Interviewer: A lone histidine sits among the lysines and arginines of this site on archaeal 50S ribosomal protein L38e. The binder is an antibody Fv.

Target sequence: MPREIFSTEEFLKLAENAYHCRVKRTKDTVKLKLRTKKILYTYKTDPSAAEQLIKQINCDIIEL

Starting Fv: VH: QVQLQESGPGLVKPSETLSLTCTVSGGFDTKGYILYTWIRQSPGKGLEWIGHISTGGDTDYNPSLKSRLTISIDTSKTQFSLKLSSVTAADTAIYYCVRTDDATMPVIWGQGTMVTVSS VL: DIQMTQSPSSLSASVGDRVTITCQASQDIDDNLNWYQQKPGKAPKLLIYDADTLQTGVPSRFSGSGSGTDFTFTISSLQPEDIATYFCQHGYDVPYAFGGGTKVEIK

Co-folded model of the target and the binder:
Amino acid sequence: MPREIFSTEEFLKLAENAYHCRVKRTKDTVKLKLRTKKILYTYKTDPSAAEQLIKQINCDIIEL
Amino acid sequence: QVQLQESGPGLVKPSETLSLTCTVSGGFDTKGYILYTWIRQSPGKGLEWIGHISTGGDTDYNPSLKSRLTISIDTSKTQFSLKLSSVTAADTAIYYCVRTDDATMPVIWGQGTMVTVSS
Amino acid sequence: DIQMTQSPSSLSASVGDRVTITCQASQDIDDNLNWYQQKPGKAPKLLIYDADTLQTGVPSRFSGSGSGTDFTFTISSLQPEDIATYFCQHGYDVPYAFGGGTKVEIK
């Protein structure tokens, strides 16, 4: 079930238990989608913030 | 190489129980977000999601069918099944078994099996 | 429950034409919208997921767009092998639901 998250702190905490993070890039926005057991969490951010978050997480990265 | 194949009777009498099995060649993917799903297709209602089960046994059912519906999984046989009780002509459809995640990829469909409810 | 309203129910077009199919969700589903192609006697085949992402191996003449409630599927140049019925499907929350389908024919 999709859920939107709104903070980097929450994103990093949820990423600890994610199977993977899907990265969907649009013009000005990057969607980072964390696949956990029951919930797909979506965090929307700017490209530079997204690159920093990707470097901090340990799960597999899937570029869409 | 994962393949899904539906099996079961093609003809079921009204008021009886429709029972189908899906055999998952290549085995179950046991990640919790992978769902083993039943979908049906009829001329009257088109494609209709019936419900799904995880390898841990967690289910969700379409509310329109929930009172008559059981989906089960047998991990030792790599099979999951559908039972729909008290069938009527409205349950005549092609039934597909499908491996899905919660809302996205990968999606693997069986070839479908026709079930007719008739006297 | 989320309903998907798909239009048109059928269309007829010439080879090379641009074909557009729409789906409207009864509530905001972000980009959680898939497009399937179904040829007679076959199971549906996923073409597009997450509203606009092409499945591997799908020709580039197929595309999707939209977010929220309004979604569009486009075949940029219709080919004879594209005769099929096309369905949208949301994966936002259970129960999942399909659009009513669009039958595409060559005139």

How should we read the designs?

Designer: Structures and outcomes are all model predictions, with no experiment behind them. H: and L: mark the antibody's heavy and light chains, each numbered sequentially; unprefixed residues are the target's.

Interviewer: What does L:N32K+L:D52G do?

Designer: It is predicted to be severely damaging. In CDR-L1, L:Asn32 only grazes Pro2, while L:Asp52 in CDR-L2 forms a salt bridge with Lys24. After the swaps, the complex cannot be modelled reliably. Adding positive charge and removing an acid plausibly both suit this basic surface poorly.

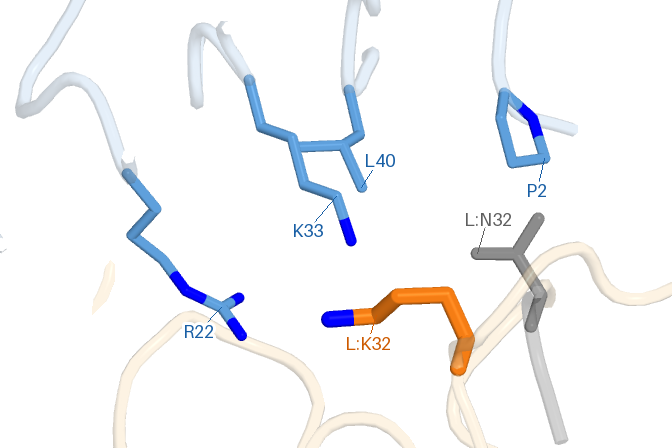
L:N32K near Pro2, Arg22, Lys33 and Leu40, with the old side chain gray, the new one orange and target residues blue. These views use one predicted model apiece and draw its polar contacts as dashes; the text counts only contacts that most of the models share.

Interviewer: And H:D58E+L:D50N?

Designer: The prediction hardly moves, so the starting design remains the incumbent. In CDR-H2, the longer H:Glu58 reaches a salt bridge with Lys37. In CDR-L2, L:Asn50 gives up the aspartate's bridge to Lys33, but keeps a backbone hydrogen bond to Lys24 and meets Leu64. Gains and losses may cancel.

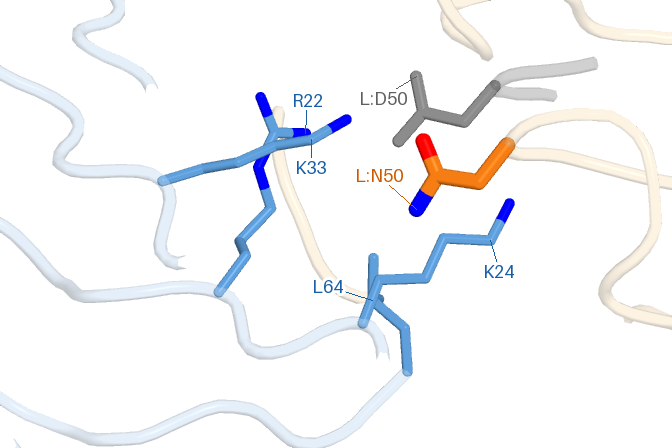
L:D50N beside Arg22, Lys24, Lys33 and Leu64.

Interviewer: How does H:G56D+L:N32Y fare?

Designer: It is predicted to bind more tightly and becomes the incumbent. H:Asp56 forms a salt bridge with Lys37, where glycine had no lasting contact. L:Tyr32 lies against Pro2, Lys33 and Leu40 and hydrogen-bonds to Thr42, apparently filling space that asparagine left open. Either swap, or both, could be responsible.

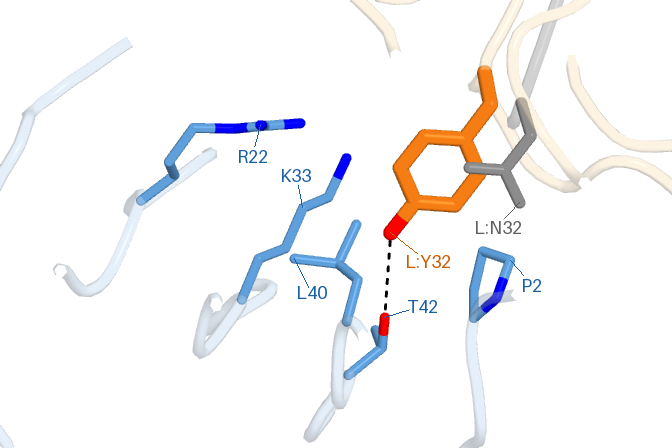
L:N32Y among Pro2, Arg22, Lys33, Leu40 and Thr42.

Interviewer: What about L:D31R+L:D52N?

Designer: That is computed to be highly unfavorable, and is dropped. In the incumbent, L:Asp31 pairs with Lys24, Lys31 and Lys33, and L:Asp52 also engages Lys24. The variant has no dependable placement on the target. Arginine would presumably repel those lysines, and asparagine cannot balance their charge.

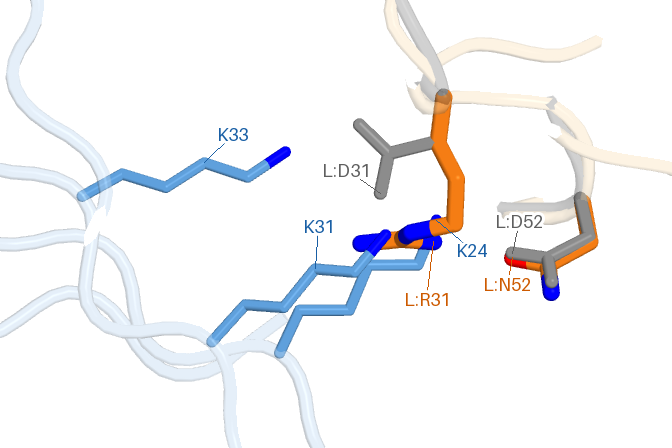
L:D31R+L:D52N, laid onto the earlier pose, by Lys24, Lys31 and Lys33.

Interviewer: Where does H:G32K+H:Y33F land?

Designer: It is superior by the score, so both CDR-H1 swaps carry forward. H:Lys32 only brushes Tyr19, as glycine did, and H:Phe33 keeps the tyrosine's packing against Tyr19, Arg35 and Lys37. Elsewhere, H:Asp56 settles against Lys37 and H:Asp102 gains a backbone hydrogen bond to Arg22, so the benefit may be indirect.

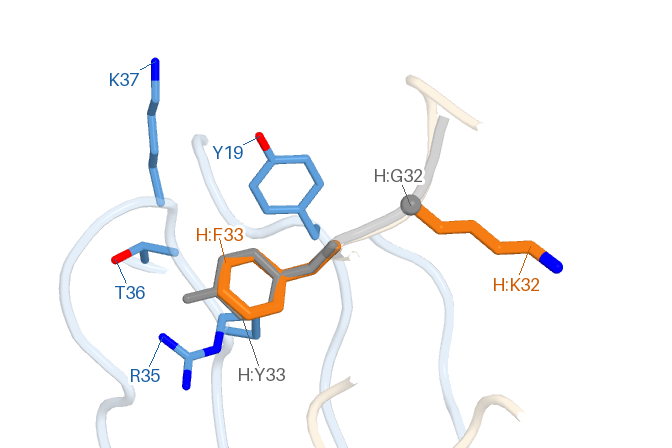
H:G32K+H:Y33F near Tyr19, Arg35, Thr36 and Lys37.

Interviewer: And H:T30K+L:T53I?

Designer: The pair is predicted to be advantageous and joins the incumbent. Neither threonine held a contact. Now H:Lys30 skims Tyr19, while L:Ile53 rests on Lys24 and Leu64. A leucine and a lysine's hydrocarbon stem make natural partners for isoleucine, though its contribution isn't isolated.

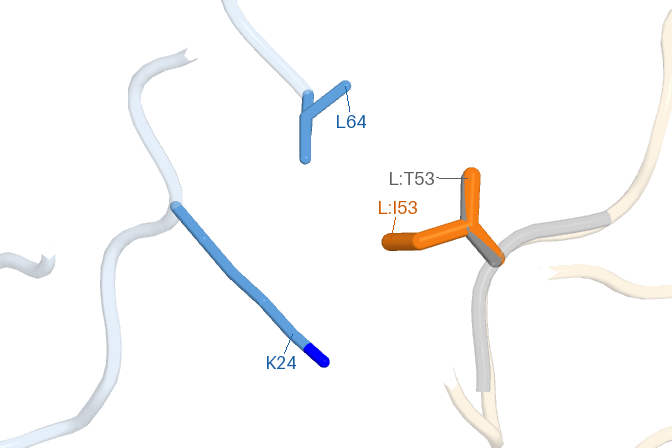
L:T53I beside Lys24 and Leu64.

Interviewer: What happens with H:A103L+L:D30Y?

Designer: It is predicted to bind far more weakly, and the incumbent stays. In CDR-H3, H:Ala103 nestles against His20 and Ile62, whereas leucine merely grazes Arg22. L:Asp30 bridges to Lys31 and Lys44, whereas tyrosine only skims Glu4. Crowding and lost charge pairing could both be displacing the antibody.

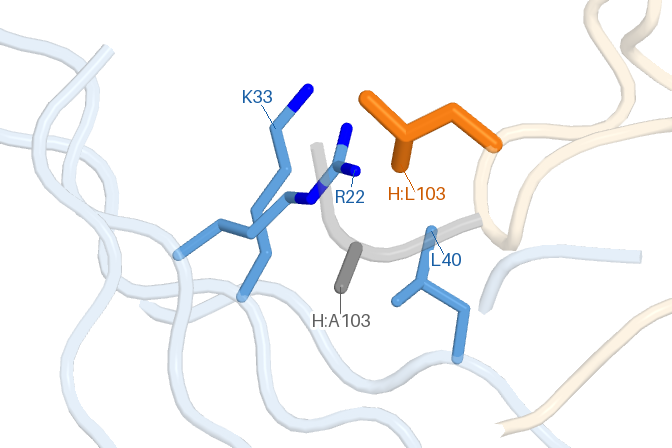
H:A103L near Arg22, Lys33 and Leu40, with the old binder laid onto the new pose.

Interviewer: How about H:D102S+L:D50E?

Designer: It is predicted to be tolerated, without gain, and isn't kept. H:Asp102 hydrogen-bonds to His20 and forms salt bridges with Arg22 and Arg35; serine makes just a backbone hydrogen bond to Arg22. L:Glu50 retains the links to Lys24 and Lys33 and adds a bridge to Arg22, perhaps compensating.

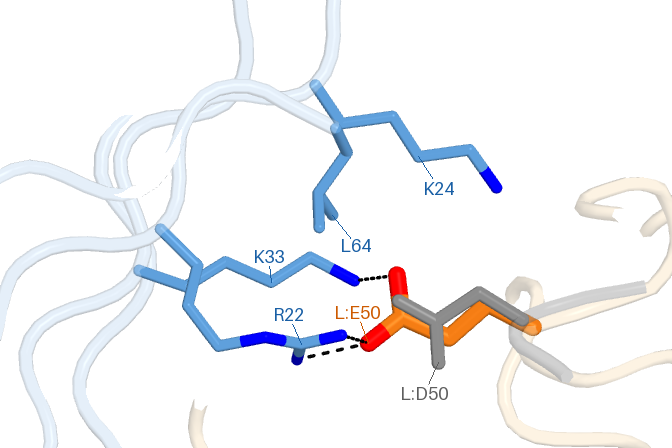
L:D50E with Arg22, Lys24, Lys33 and Leu64.

Interviewer: And H:K32V+H:D102E?

Designer: It scores about level with the incumbent, which stands. H:Val32 is as marginal to Tyr19 as lysine is. H:Glu102 preserves the His20 hydrogen bond and Arg35 bridge, although the Arg22 bridge gives way to a backbone hydrogen bond. The longer acid seems to do much the same job.

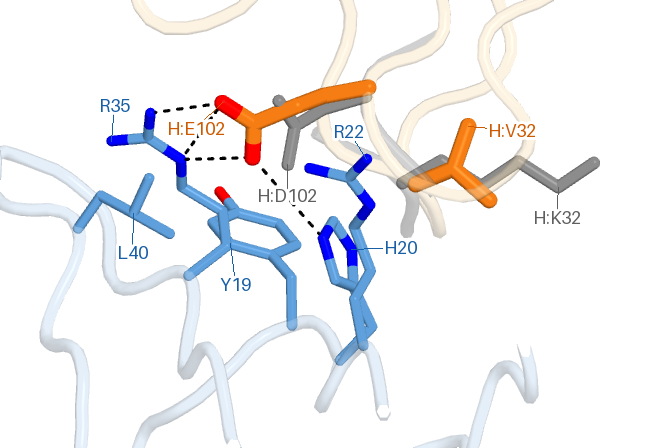
H:K32V+H:D102E around Tyr19, His20, Arg22, Arg35 and Leu40.

Interviewer: What comes of H:F33Y+L:G91N?

Designer: This design is computed to be favorable and takes over as incumbent. The restored H:Tyr33 still leans on Tyr19 and Arg35, but loses phenylalanine's contact with Lys37. In CDR-L3, neither L:Gly91 nor L:Asn91 holds a target contact. The contacts don't explain this gain.

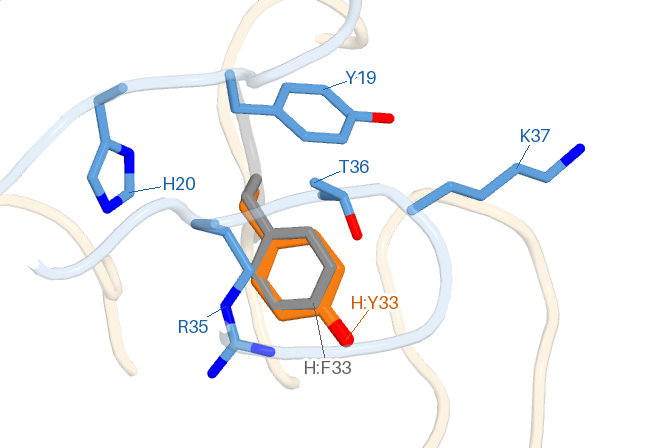
H:F33Y near Tyr19, His20, Arg35, Thr36 and Lys37.

Interviewer: What about H:Y33G+H:D58E?

Designer: It is markedly inferior by the score and is discarded. H:Gly33 has no ring to lay against Tyr19 and Arg35, and H:Glu58 loses the salt bridge that aspartate now makes with Lys38. H:Asp56 also lets go of Tyr19 and Lys37, and H:Ala103 of Ile62. Since H:D58E appeared earlier in a neutral pair, the missing ring is the likelier cause.

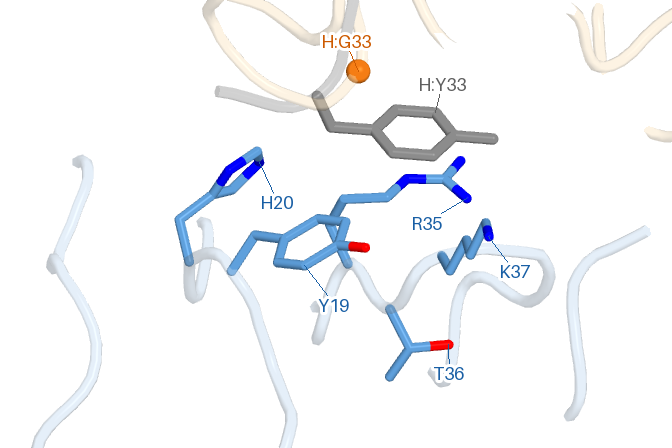
H:Y33G by Tyr19, His20, Arg35, Thr36 and Lys37.

Interviewer: And H:T55S+H:D56V?

Designer: Predicted binding is essentially unchanged, as is the incumbent. H:Ser55 loses threonine's faint touch on Tyr19. H:Val56 replaces the aspartate's hydrogen bond to Tyr19 with packing and stays against Lys37, which H:Tyr33 now engages too. Nonpolar contact seems an adequate substitute here.

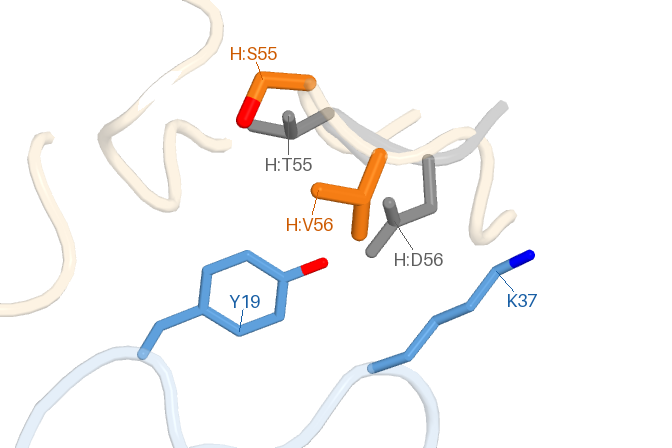
H:T55S+H:D56V beside Tyr19 and Lys37.

Interviewer: How does H:A103D+L:Y49D turn out?

Designer: It is predicted to bind more weakly, so neither swap stays. Both new aspartates form salt bridges with Arg22. However, H:Ala103's packing on His20 and Ile62 disappears, as does that of the framework residue L:Tyr49 on Leu64. Extra charge pairs apparently don't repay those close fits.

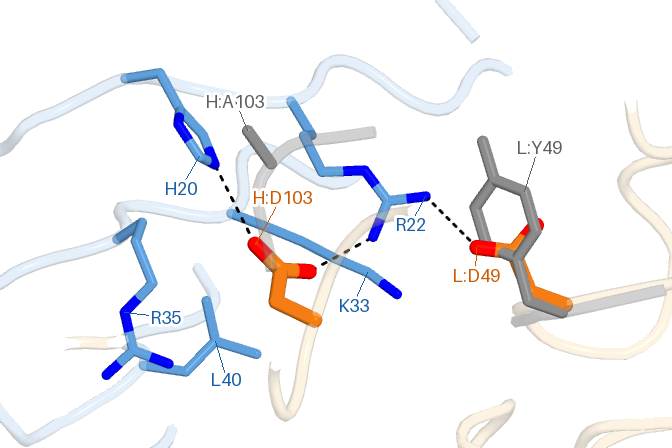
H:A103D+L:Y49D near His20, Arg22, Lys33, Arg35 and Leu40, with the old binder laid onto the new pose.

Interviewer: What does L:D31Q+L:Y92T give?

Designer: A design computed to be unfavorable, which is set aside. L:Gln31 offers hydrogen bonds to Lys24 and Lys31 in place of the aspartate's salt bridges. L:Thr92 touches Pro2 and Leu40 but loses the tyrosine's contact with Met1, and several heavy-chain contacts shift. Neutralizing the acid probably matters, though the swaps can't be separated.

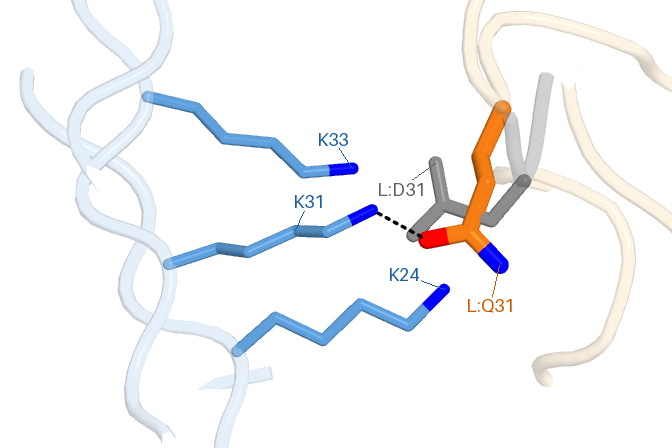
L:D31Q facing Lys24, Lys31 and Lys33.

Interviewer: And H:D102E+H:T104V?

Designer: It is predicted to be neutral, leaving the incumbent in place. H:Glu102 again preserves the contacts with His20 and Arg35, adding a backbone hydrogen bond to Arg22. H:Val104, like threonine, scarcely reaches Ile62, so its greater hydrophobicity probably has little to act on.

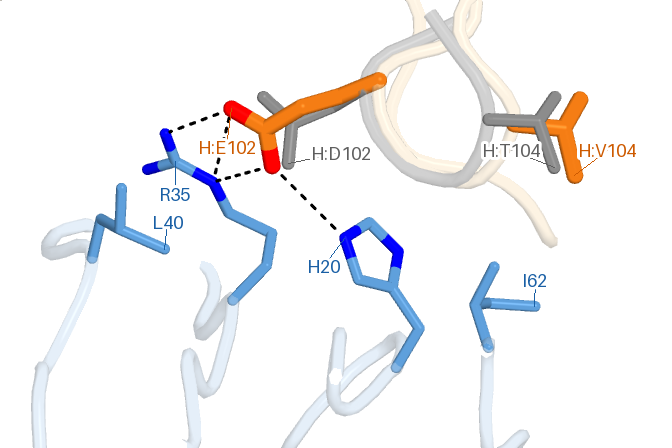
H:D102E+H:T104V near His20, Arg35, Leu40 and Ile62.

Interviewer: Which design is best overall?

Designer: The one carrying H:T30K+H:G32K+H:G56D+L:N32Y+L:T53I+L:G91N, with H:Tyr33 restored. It is predicted to bind far more tightly than the start, with a confidently modelled interface.

Final Fv: VH: QVQLQESGPGLVKPSETLSLTCTVSGGFDKKKYILYTWIRQSPGKGLEWIGHISTDGDTDYNPSLKSRLTISIDTSKTQFSLKLSSVTAADTAIYYCVRTDDATMPVIWGQGTMVTVSS VL: DIQMTQSPSSLSASVGDRVTITCQASQDIDDYLNWYQQKPGKAPKLLIYDADILQTGVPSRFSGSGSGTDFTFTISSLQPEDIATYFCQHNYDVPYAFGGGTKVEIK

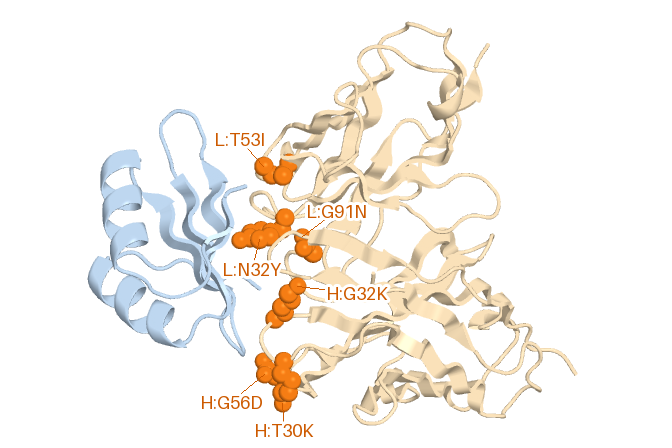
The final complex, with the target pale blue, the binder pale orange and side chains that differ from the start as orange spheres.

Interviewer: So what does this target want from a binder?

Designer: Every design changes two residues, so single positions are judged by inference. The predictions favor acids at L:Asp30, L:Asp31 and L:Asp52, facing the patch of Lys24, Lys31, Lys33 and Lys44. They also favor packing: L:Tyr32 against Pro2 and Leu40, L:Tyr92 against Met1, L:Tyr49 and L:Ile53 against Leu64, and an aromatic ring at H:33 against Tyr19 and Arg35. Beside His20 and Ile62, the small, nonpolar H:Ala103 seems to fit best.

There is more latitude at L:50, H:56 and H:102, where the best design has aspartates but some neutral replacements appear tolerated. The predictions argue against neutralizing or reversing the acids at the lysine patch, removing the H:33 ring, enlarging H:Ala103, or trading snug packing for more salt bridges.